# Tuning a minibinder against an XRE-family regulator

The target is an XRE-family transcriptional regulator from Alphaproteobacteria, or possibly one domain of it.

Target sequence: MTESTQFVHLWSKTLTILAPPQVRMARAALGISVRQLAERSGVAESTILRFETGRGGILATNLDKVQTTLEEGGVIFISADGGGGPGVRLAK

Starting binder, 91 residues: EPLSILSFRDKDLGYTIEYEMPGSTVERAKALLAEMSRNPDASYEEMLAMGRKHGLDVDGLSEEEWRRASSLDDRLQLVLNAIHRRWRAQQ

The two are predicted to dock like this:
């Protein structure tokens, strides 16, 4: 989080709000465990697991870290719309 | 200024996102979301104007994202996320 680039990142990103199934879908697409996601994102494994299973809330800043990690890994998140629920696809 | 938490619960999927931001920002965000709830048919431009009325800059939420949202609750959450991200970017 370099202070000099925060302005660019604010206006260049889609404001997708990840739901628990999208995190599970993304991990499956990348072939990574909750532990690996925790290590890469800096978010506690227990926090990610509780969120994915609907058993706890998550701080928005931590959810952003998870999203960024998964996007850097090659996932594109698809927002829900009138034709379907939220999803994922691979950038490759 | 001390930070407070605003919790937003998705009624359909039952998960909660916690937004940590200054207490004054939390109170302004709650007021905006309440006004949006009273005006569920507001346009994107009307929503931006409501934001400014409450001292909040929500232009980080794009019109495309606004139009794609299928429910009031989804729009409320998108606006709240935009408020929080804007505040974070200013820190």
């Amino acid at each position: 989080m370099t202070e000099s680039t925060q302005f660019v990142h604010l206006w260049s990103k889609t404001l997708t709000i990840l739901a628990p199934p999208q995190v599970r879908m993304a991990r499956a697409a990348l072939g990574i465990s909750v532990r690996q996601l925790a290590e890469r994102s800096g978010v506690a494994e227990s926090t990610i697991l509780r969120f994915e299973t609907g058993r706890g809330g998550i701080l928005a800043t931590n959810l952003d870290k998870v999203q960024t990690t998964l996007e850097e890994g090659g996932v594109i998140f698809i927002s829900a719309d009138g034709g379907g629920g939220p999803g994922v696809r691979l950038a490759k | 200024e001390p930070l407070s938490i605003l919790s937003f619960r998705d009624k359909d999927l039952g998960y909660t996102i916690e937004y940590e931001m200054p207490g004054s920002t939390v109170e302004r965000a709650k007021a905006l979301l309440a006004e949006m709830s009273r005006n569920p048919d507001a346009s994107y431009e009307e929503m931006l104007a409501m934001g400014r009325k409450h001292g909040l800059d929500v232009d980080g939420l794009s019109e495309e994202e606004w139009r794609r949202a299928s429910s009031l609750d989804d729009r409320l959450q998108l606006v709240l996320n935009a408020i929080h991200r804007r505040w974070r970017a200013q820190q």

The site on the target combines a loop from Lys13 to Ala19, the helical residues Pro20 and Phe51, and a stretch from Gly57 to Asp64 that runs from loop into helix. The binder pairs its second strand with the backbone of that stretch, while its third and fourth helices meet the loop.

All structures and binding effects here are computed, so however plausible they seem, none has been measured. Each variant is compared with the baseline, the best design so far, and its mutations carry forward only if it becomes the new baseline.

## 1. Variant R68H/Q91Y

Binder Arg68, in helix 3, grazes target Ala80 and Asp81, while the terminal Gln91 has no lasting contact. R68H with Q91Y gives a predicted loss of affinity. His68 brushes only Asp81, Tyr91 stays free, and binder Asp74 now meets target Ile17. These small shifts do not explain the loss.

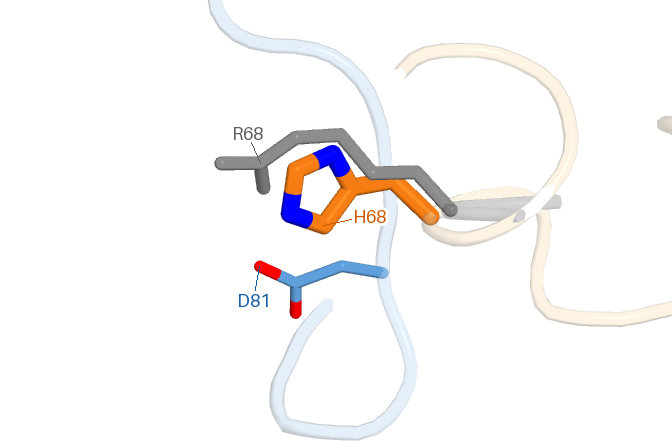
R68H near target Asp81, with the old side chain gray, the new one orange and the target blue. Here and below, any dashes link polar atoms that lie close in one sampled model; only those that persist from model to model count as bonds in the text.

## 2. Variant R86M

Binder Arg86, in helix 4, makes no persistent contact with the target. In silico, the R86M variant's affinity is on par with the baseline. Methionine finds no partner either, which probably explains the tolerance.

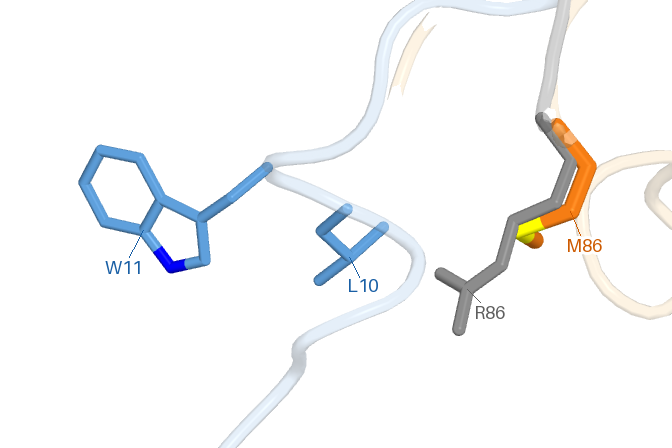
R86M with target Leu10 and Trp11.

## 3. Variant E20P

Binder Glu20 lies in strand 2 without engaging the target. E20P likely makes the binder far looser than the baseline. No reliable bound arrangement emerges. Proline lacks an amide hydrogen and restricts the backbone, so it may distort the strand that pairs with the target.

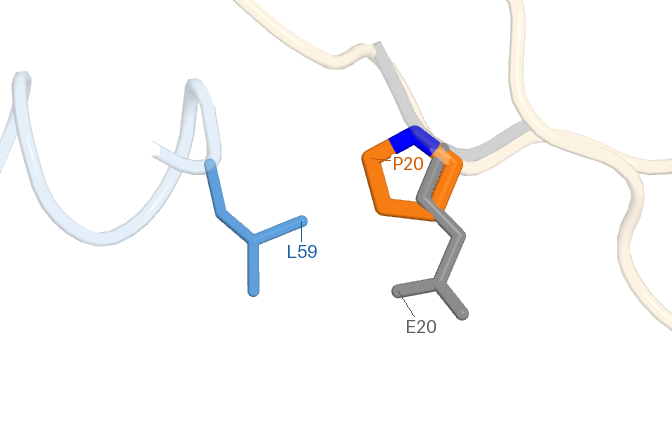
E20P with target Leu59.

## 4. Variant Y15F/T16E

In strand 2, binder Tyr15 rests against target Ala19, Pro20 and Phe51, and binder Thr16 pairs with the backbone of target Ile58. Predicted binding with Y15F and T16E holds. All these contacts survive, suggesting that the tyrosine hydroxyl is dispensable and that the backbone pairing does not require threonine.

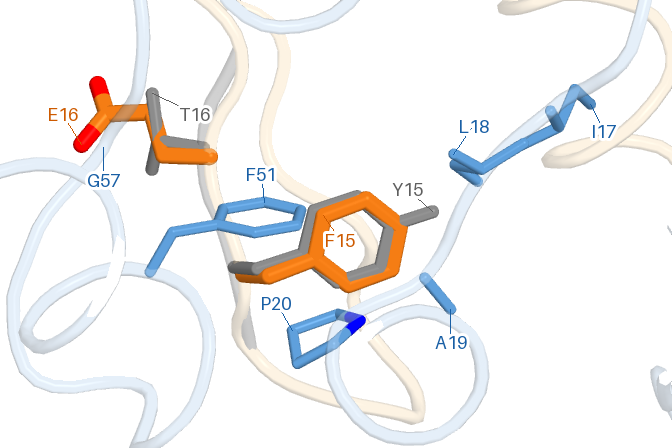
Y15F and T16E with target Ala19, Pro20, Phe51 and Gly57.

## 5. Variant I17W/R86L

Binder Ile17, in strand 2, sits against target Ala60 and Leu63; binder Arg86 has no regular partner. Swapping in I17W and R86L is expected to leave a much weaker binder. The complex cannot be modelled with confidence. Crowding by the large indole ring is a plausible cause, although the two mutations are not separated here.

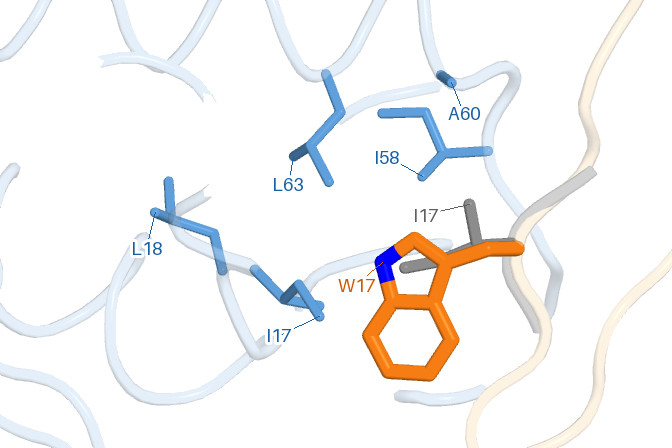
I17W with target Ile58, Ala60 and Leu63.

## 6. Variant I17V

I17V removes one carbon from the same binder isoleucine, beside target Ala60 and Leu63. The result is a predicted gain in affinity, and this variant becomes the baseline. Val17 keeps the Ala60 contact and gives up Leu63, while binder Asp74 reaches target Ile17. Valine retains the beta branching that suits a strand, and its smaller size may let the partners settle together more comfortably.

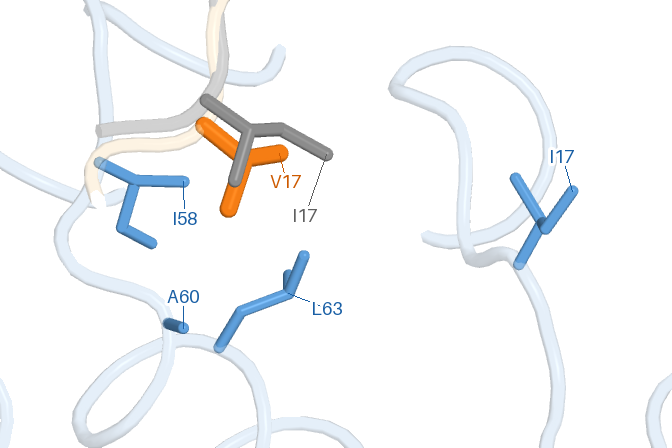
I17V with target Ile17, Ala60 and Leu63.

## 7. Variant Y15I/E65M

Binder Tyr15 covers target Ala19, Pro20 and Phe51, and binder Glu65, in helix 3, hydrogen-bonds to the backbone of target Leu15. With Y15I and E65M, computed affinity matches the baseline. Ile15 retains Pro20 and Phe51. Met65 trades the hydrogen bond for packing against Leu15, which binder Leu61 and Arg85 no longer touch. Position 15 apparently does not need an aromatic ring.

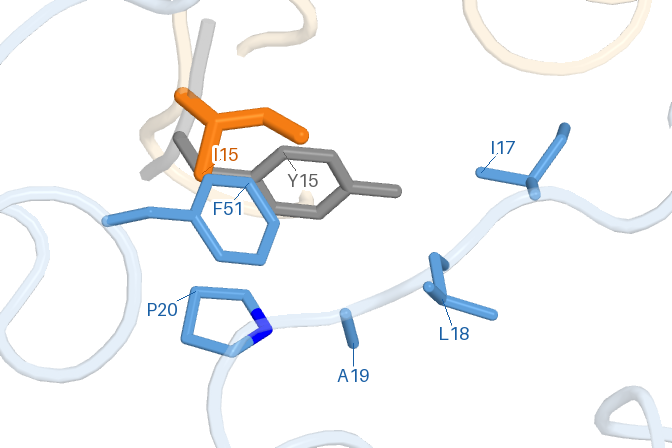
Y15I with target Ala19, Pro20 and Phe51.

## 8. Variant Q77M/R86L

In binder helix 4, Gln77 leans on target Ile17 and Arg86 is unengaged. Q77M with R86L likely makes the binder neither tighter nor looser. Met77 still meets Ile17, binder Asp74 loses it, and Leu86 stays free. The tolerance of R86L here points toward tryptophan as the problem in variant 5.

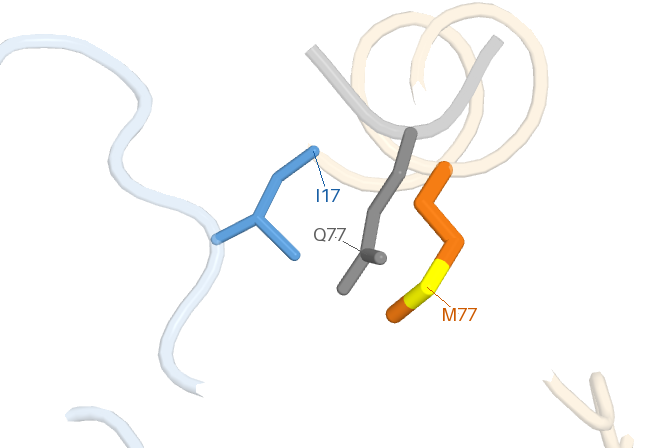
Q77M with target Ile17.

## 9. Variant E18Q/D59Y

Binder Glu18, in strand 2, forms main-chain hydrogen bonds with target Ile58 and Ala60 and lies against Leu59. Binder Asp59, in a loop, has no stable contact. Modelled binding with E18Q and D59Y holds. Gln18 preserves the pairing, as expected of bonds made through the backbone. Tyr59 reaches target Gln6 and Leu10, yet the pair brings no evident benefit.

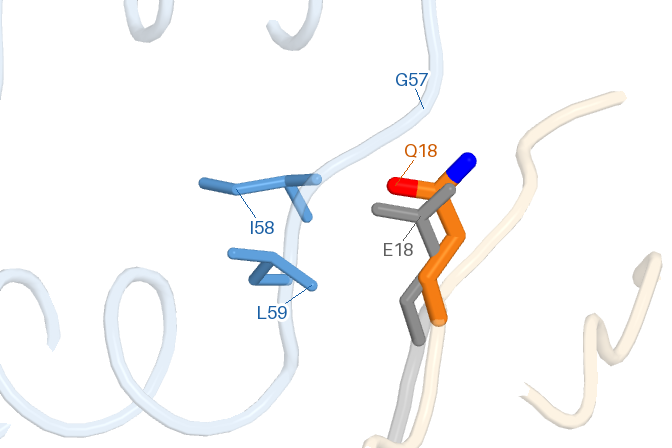
E18Q with target Gly57, Ile58 and Leu59.

## 10. Variant Q77L/L78W

Binder Gln77 touches target Ile17, and its helix 4 neighbor Leu78 touches target Leu15 and Ile17. Introducing Q77L and L78W is predicted to leave a weaker binder. Both replacements keep these partners, but binder Leu61 parts from Leu15 and binder Asp74 from Ile17. The bulky tryptophan may hold the target loop away, though Leu77 could also contribute.

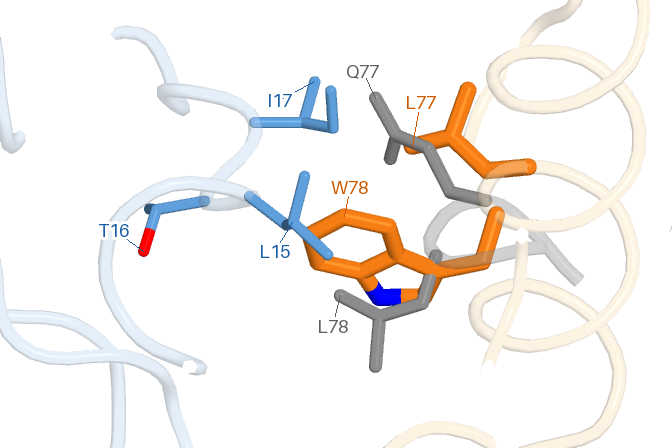
Q77L and L78W with target Leu15, Thr16 and Ile17.

## 11. Variant T16D/R85Y

Binder Thr16 touches target Gly57 and pairs with Ile58. Binder Arg85, in helix 4, hydrogen-bonds to the target's Thr14 backbone, lies against its Leu15 and forms a salt bridge with its Asp64. T16D with R85Y gives a large predicted loss of affinity.

Asp16 keeps only the backbone pairing, and binder Tyr15 loses target Ala19. Tyr85 meets target Trp11, Lys13 and Leu15 but lacks arginine's polar interactions. Losing these may be costly, as may placing aspartate, a poor strand former, in strand 2.

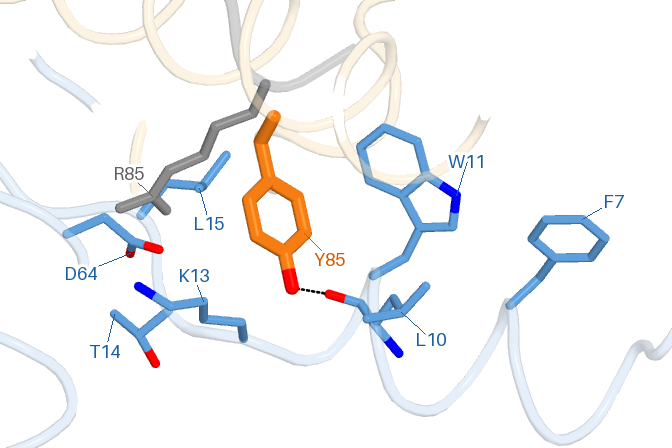
R85Y with target Trp11, Lys13, Thr14, Leu15 and Asp64.

## 12. Variant Y15N

Y15N puts a small amide in place of the binder ring that contacts target Ala19, Pro20 and Phe51. In silico, affinity improves greatly, making this variant the baseline.

Asn15 still touches Pro20 and Phe51 and adds a hydrogen bond to the backbone of target Leu18. Binder Leu13 now settles against target Ile17 and Ala19, although binder Glu65 loses its bond to target Leu15. The shorter side chain probably both satisfies a backbone polar group and makes room for the neighboring leucine.

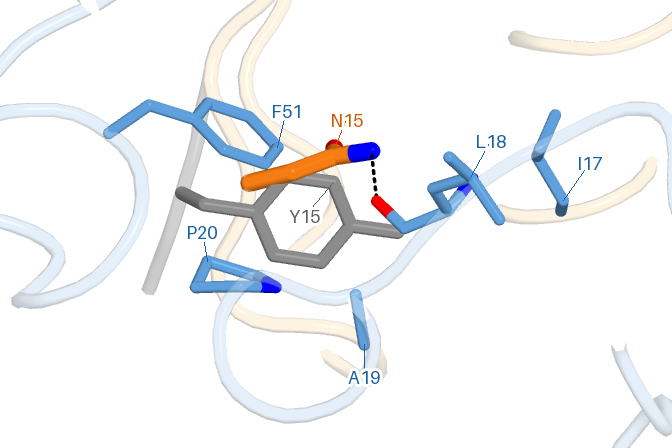
Y15N with target Leu18, Ala19, Pro20 and Phe51.

## 13. Variant E27A

Binder Glu27 sits in helix 1, away from the target. E27A is predicted to make binding neither tighter nor looser. Alanine is likewise out of reach, which fits the result. Binder Glu65 and Leu78 regain contact with target Leu15 without apparent effect.

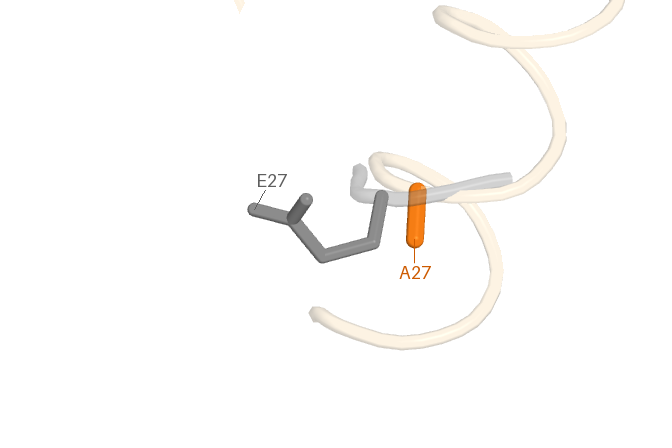
E27A, with no target residue near enough to draw.

## 14. Variant N15H/L78K

Binder Asn15 bonds to the target's Leu18 backbone and touches its Pro20 and Phe51; binder Leu78 rests on target Ile17. Predicted binding with N15H and L78K worsens sharply.

His15 keeps asparagine's contacts and adds target Ala19, whereas Lys78 only skims target Leu15 and Ile17. Binder Leu13 and Asp74 lose their packing against the loop, though binder Arg85 regains its salt bridge to target Asp64. Lysine's charge may suit this nonpolar patch poorly, and histidine may displace Leu13; either could be responsible.

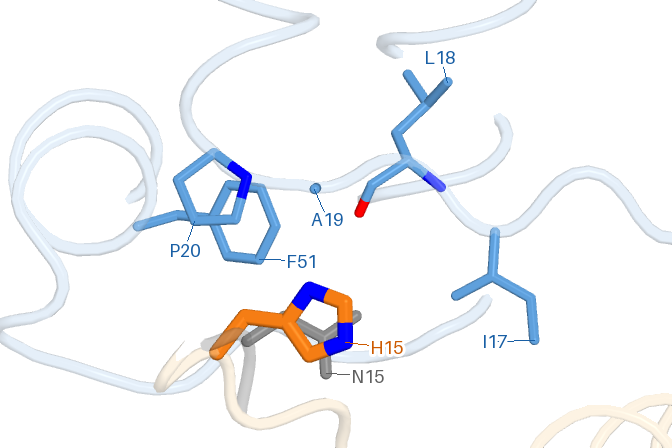
N15H with target Leu18, Ala19, Pro20 and Phe51.

## 15. Variant T16L/E18W

Binder Thr16 and Glu18 supply the strand pairing and touch target Gly57 and Leu59, respectively. Swapping in T16L and E18W is expected to weaken binding. Yet the pairing persists, Trp18 spreads across target Gly57, Ile58 and Leu59, and binder Glu65 and Arg85 recover polar interactions. The contacts do not account for the decline.

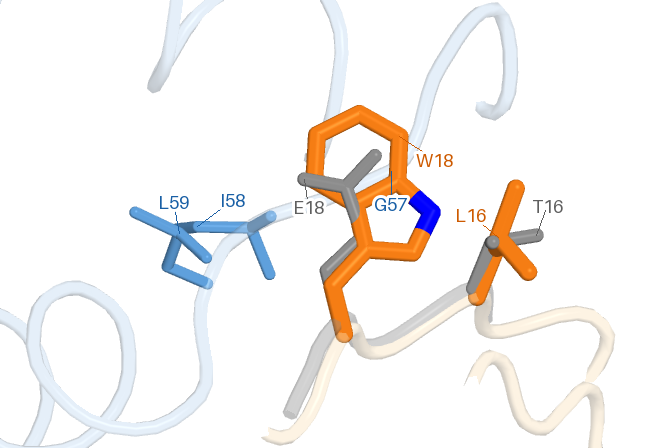
T16L and E18W with target Gly57, Ile58 and Leu59.

## 16. Variant N15E

N15E replaces the binder amide that bonds to target Leu18 beside Pro20 and Phe51. It gives a large predicted loss of affinity. Glu15 keeps the packing but loses the hydrogen bond. Glutamate is longer, cannot donate a hydrogen bond through its charged side chain, and probably pays a price for shedding water beside nonpolar residues.

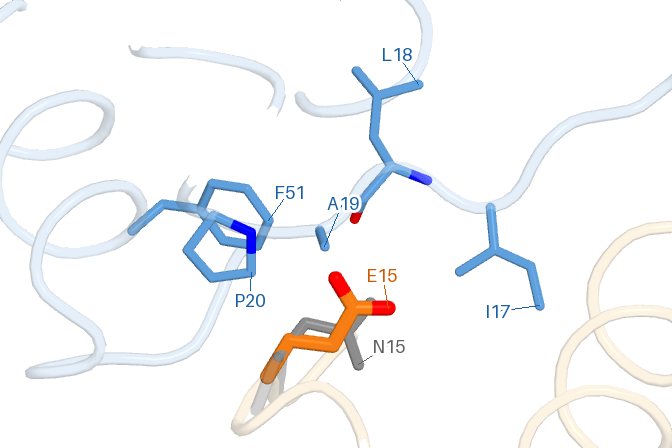
N15E with target Leu18, Pro20 and Phe51.

## 17. Variant D10N/N81E

Binder Asp10, in strand 1, grazes target Ile17, and binder Asn81, in helix 4, hydrogen-bonds to the backbone of target Thr16. With D10N and N81E, computed affinity improves over the baseline, and both mutations are kept.

Asn10 still only grazes Ile17, while Glu81 loses the hydrogen bond and lies near the like charge of target Asp64. Neither change explains the gain. The benefit may be indirect: binder Glu65 and Leu78 re-engage target Leu15, and binder Arg85 bonds to the backbone of target Lys13. Neither mutation can be credited alone.

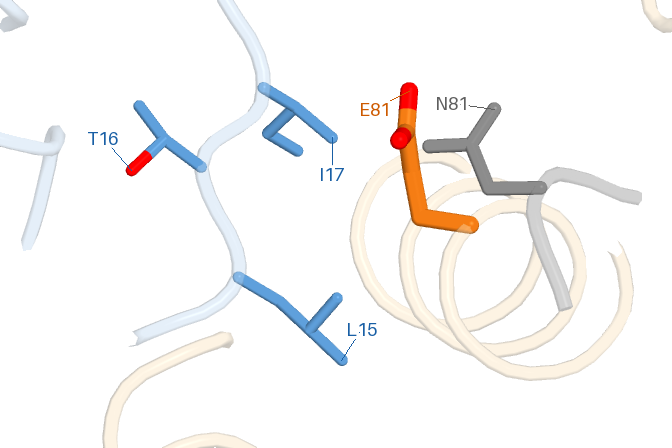
N81E with target Leu15, Thr16 and Ile17.

## What this target wants from a binder

The best design is variant 17, which carries D10N, Y15N, I17V and N81E. Its interface is confidently modelled, and its predicted binding is far better than that of the start.

Final sequence: EPLSILSFRNKDLGNTVEYEMPGSTVERAKALLAEMSRNPDASYEEMLAMGRKHGLDVDGLSEEEWRRASSLDDRLQLVLEAIHRRWRAQQ

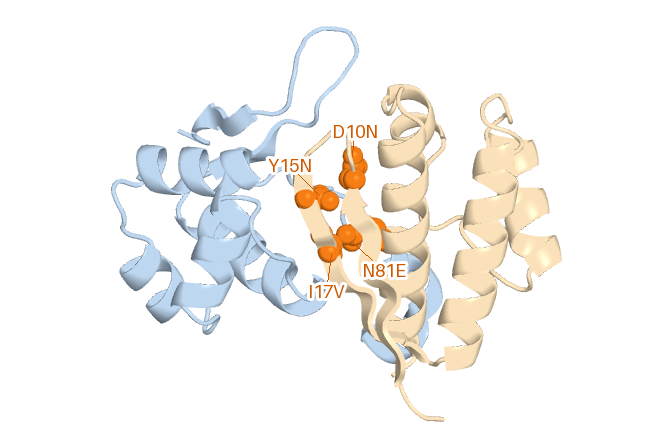
The final complex, with the target pale blue, the binder pale orange and side chains that differ from the start as orange spheres.

The predictions favor an intact second strand, with binder positions 16 and 18 pairing to the backbone of target Ile58 and Ala60. Position 17 does best with a compact valine. Position 15 does best with asparagine, which bonds to target Leu18 and appears to leave room for binder Leu13.

Along helix 4, the favored design keeps leucine at 78 against target Leu15 and Ile17, and arginine at 85 for polar interactions, although the evidence for both comes from double mutants. Binder Asn10 and Glu81 are favored as a pair, while positions 27 and 86 tolerate change.

The predictions argue against proline at binder position 20 and glutamate at 15. Less directly, they disfavor tryptophan at 17, bulk or charge at 78, and enlarging 16 and 18 together. Good fit and satisfied backbone groups appear to matter more than added contact.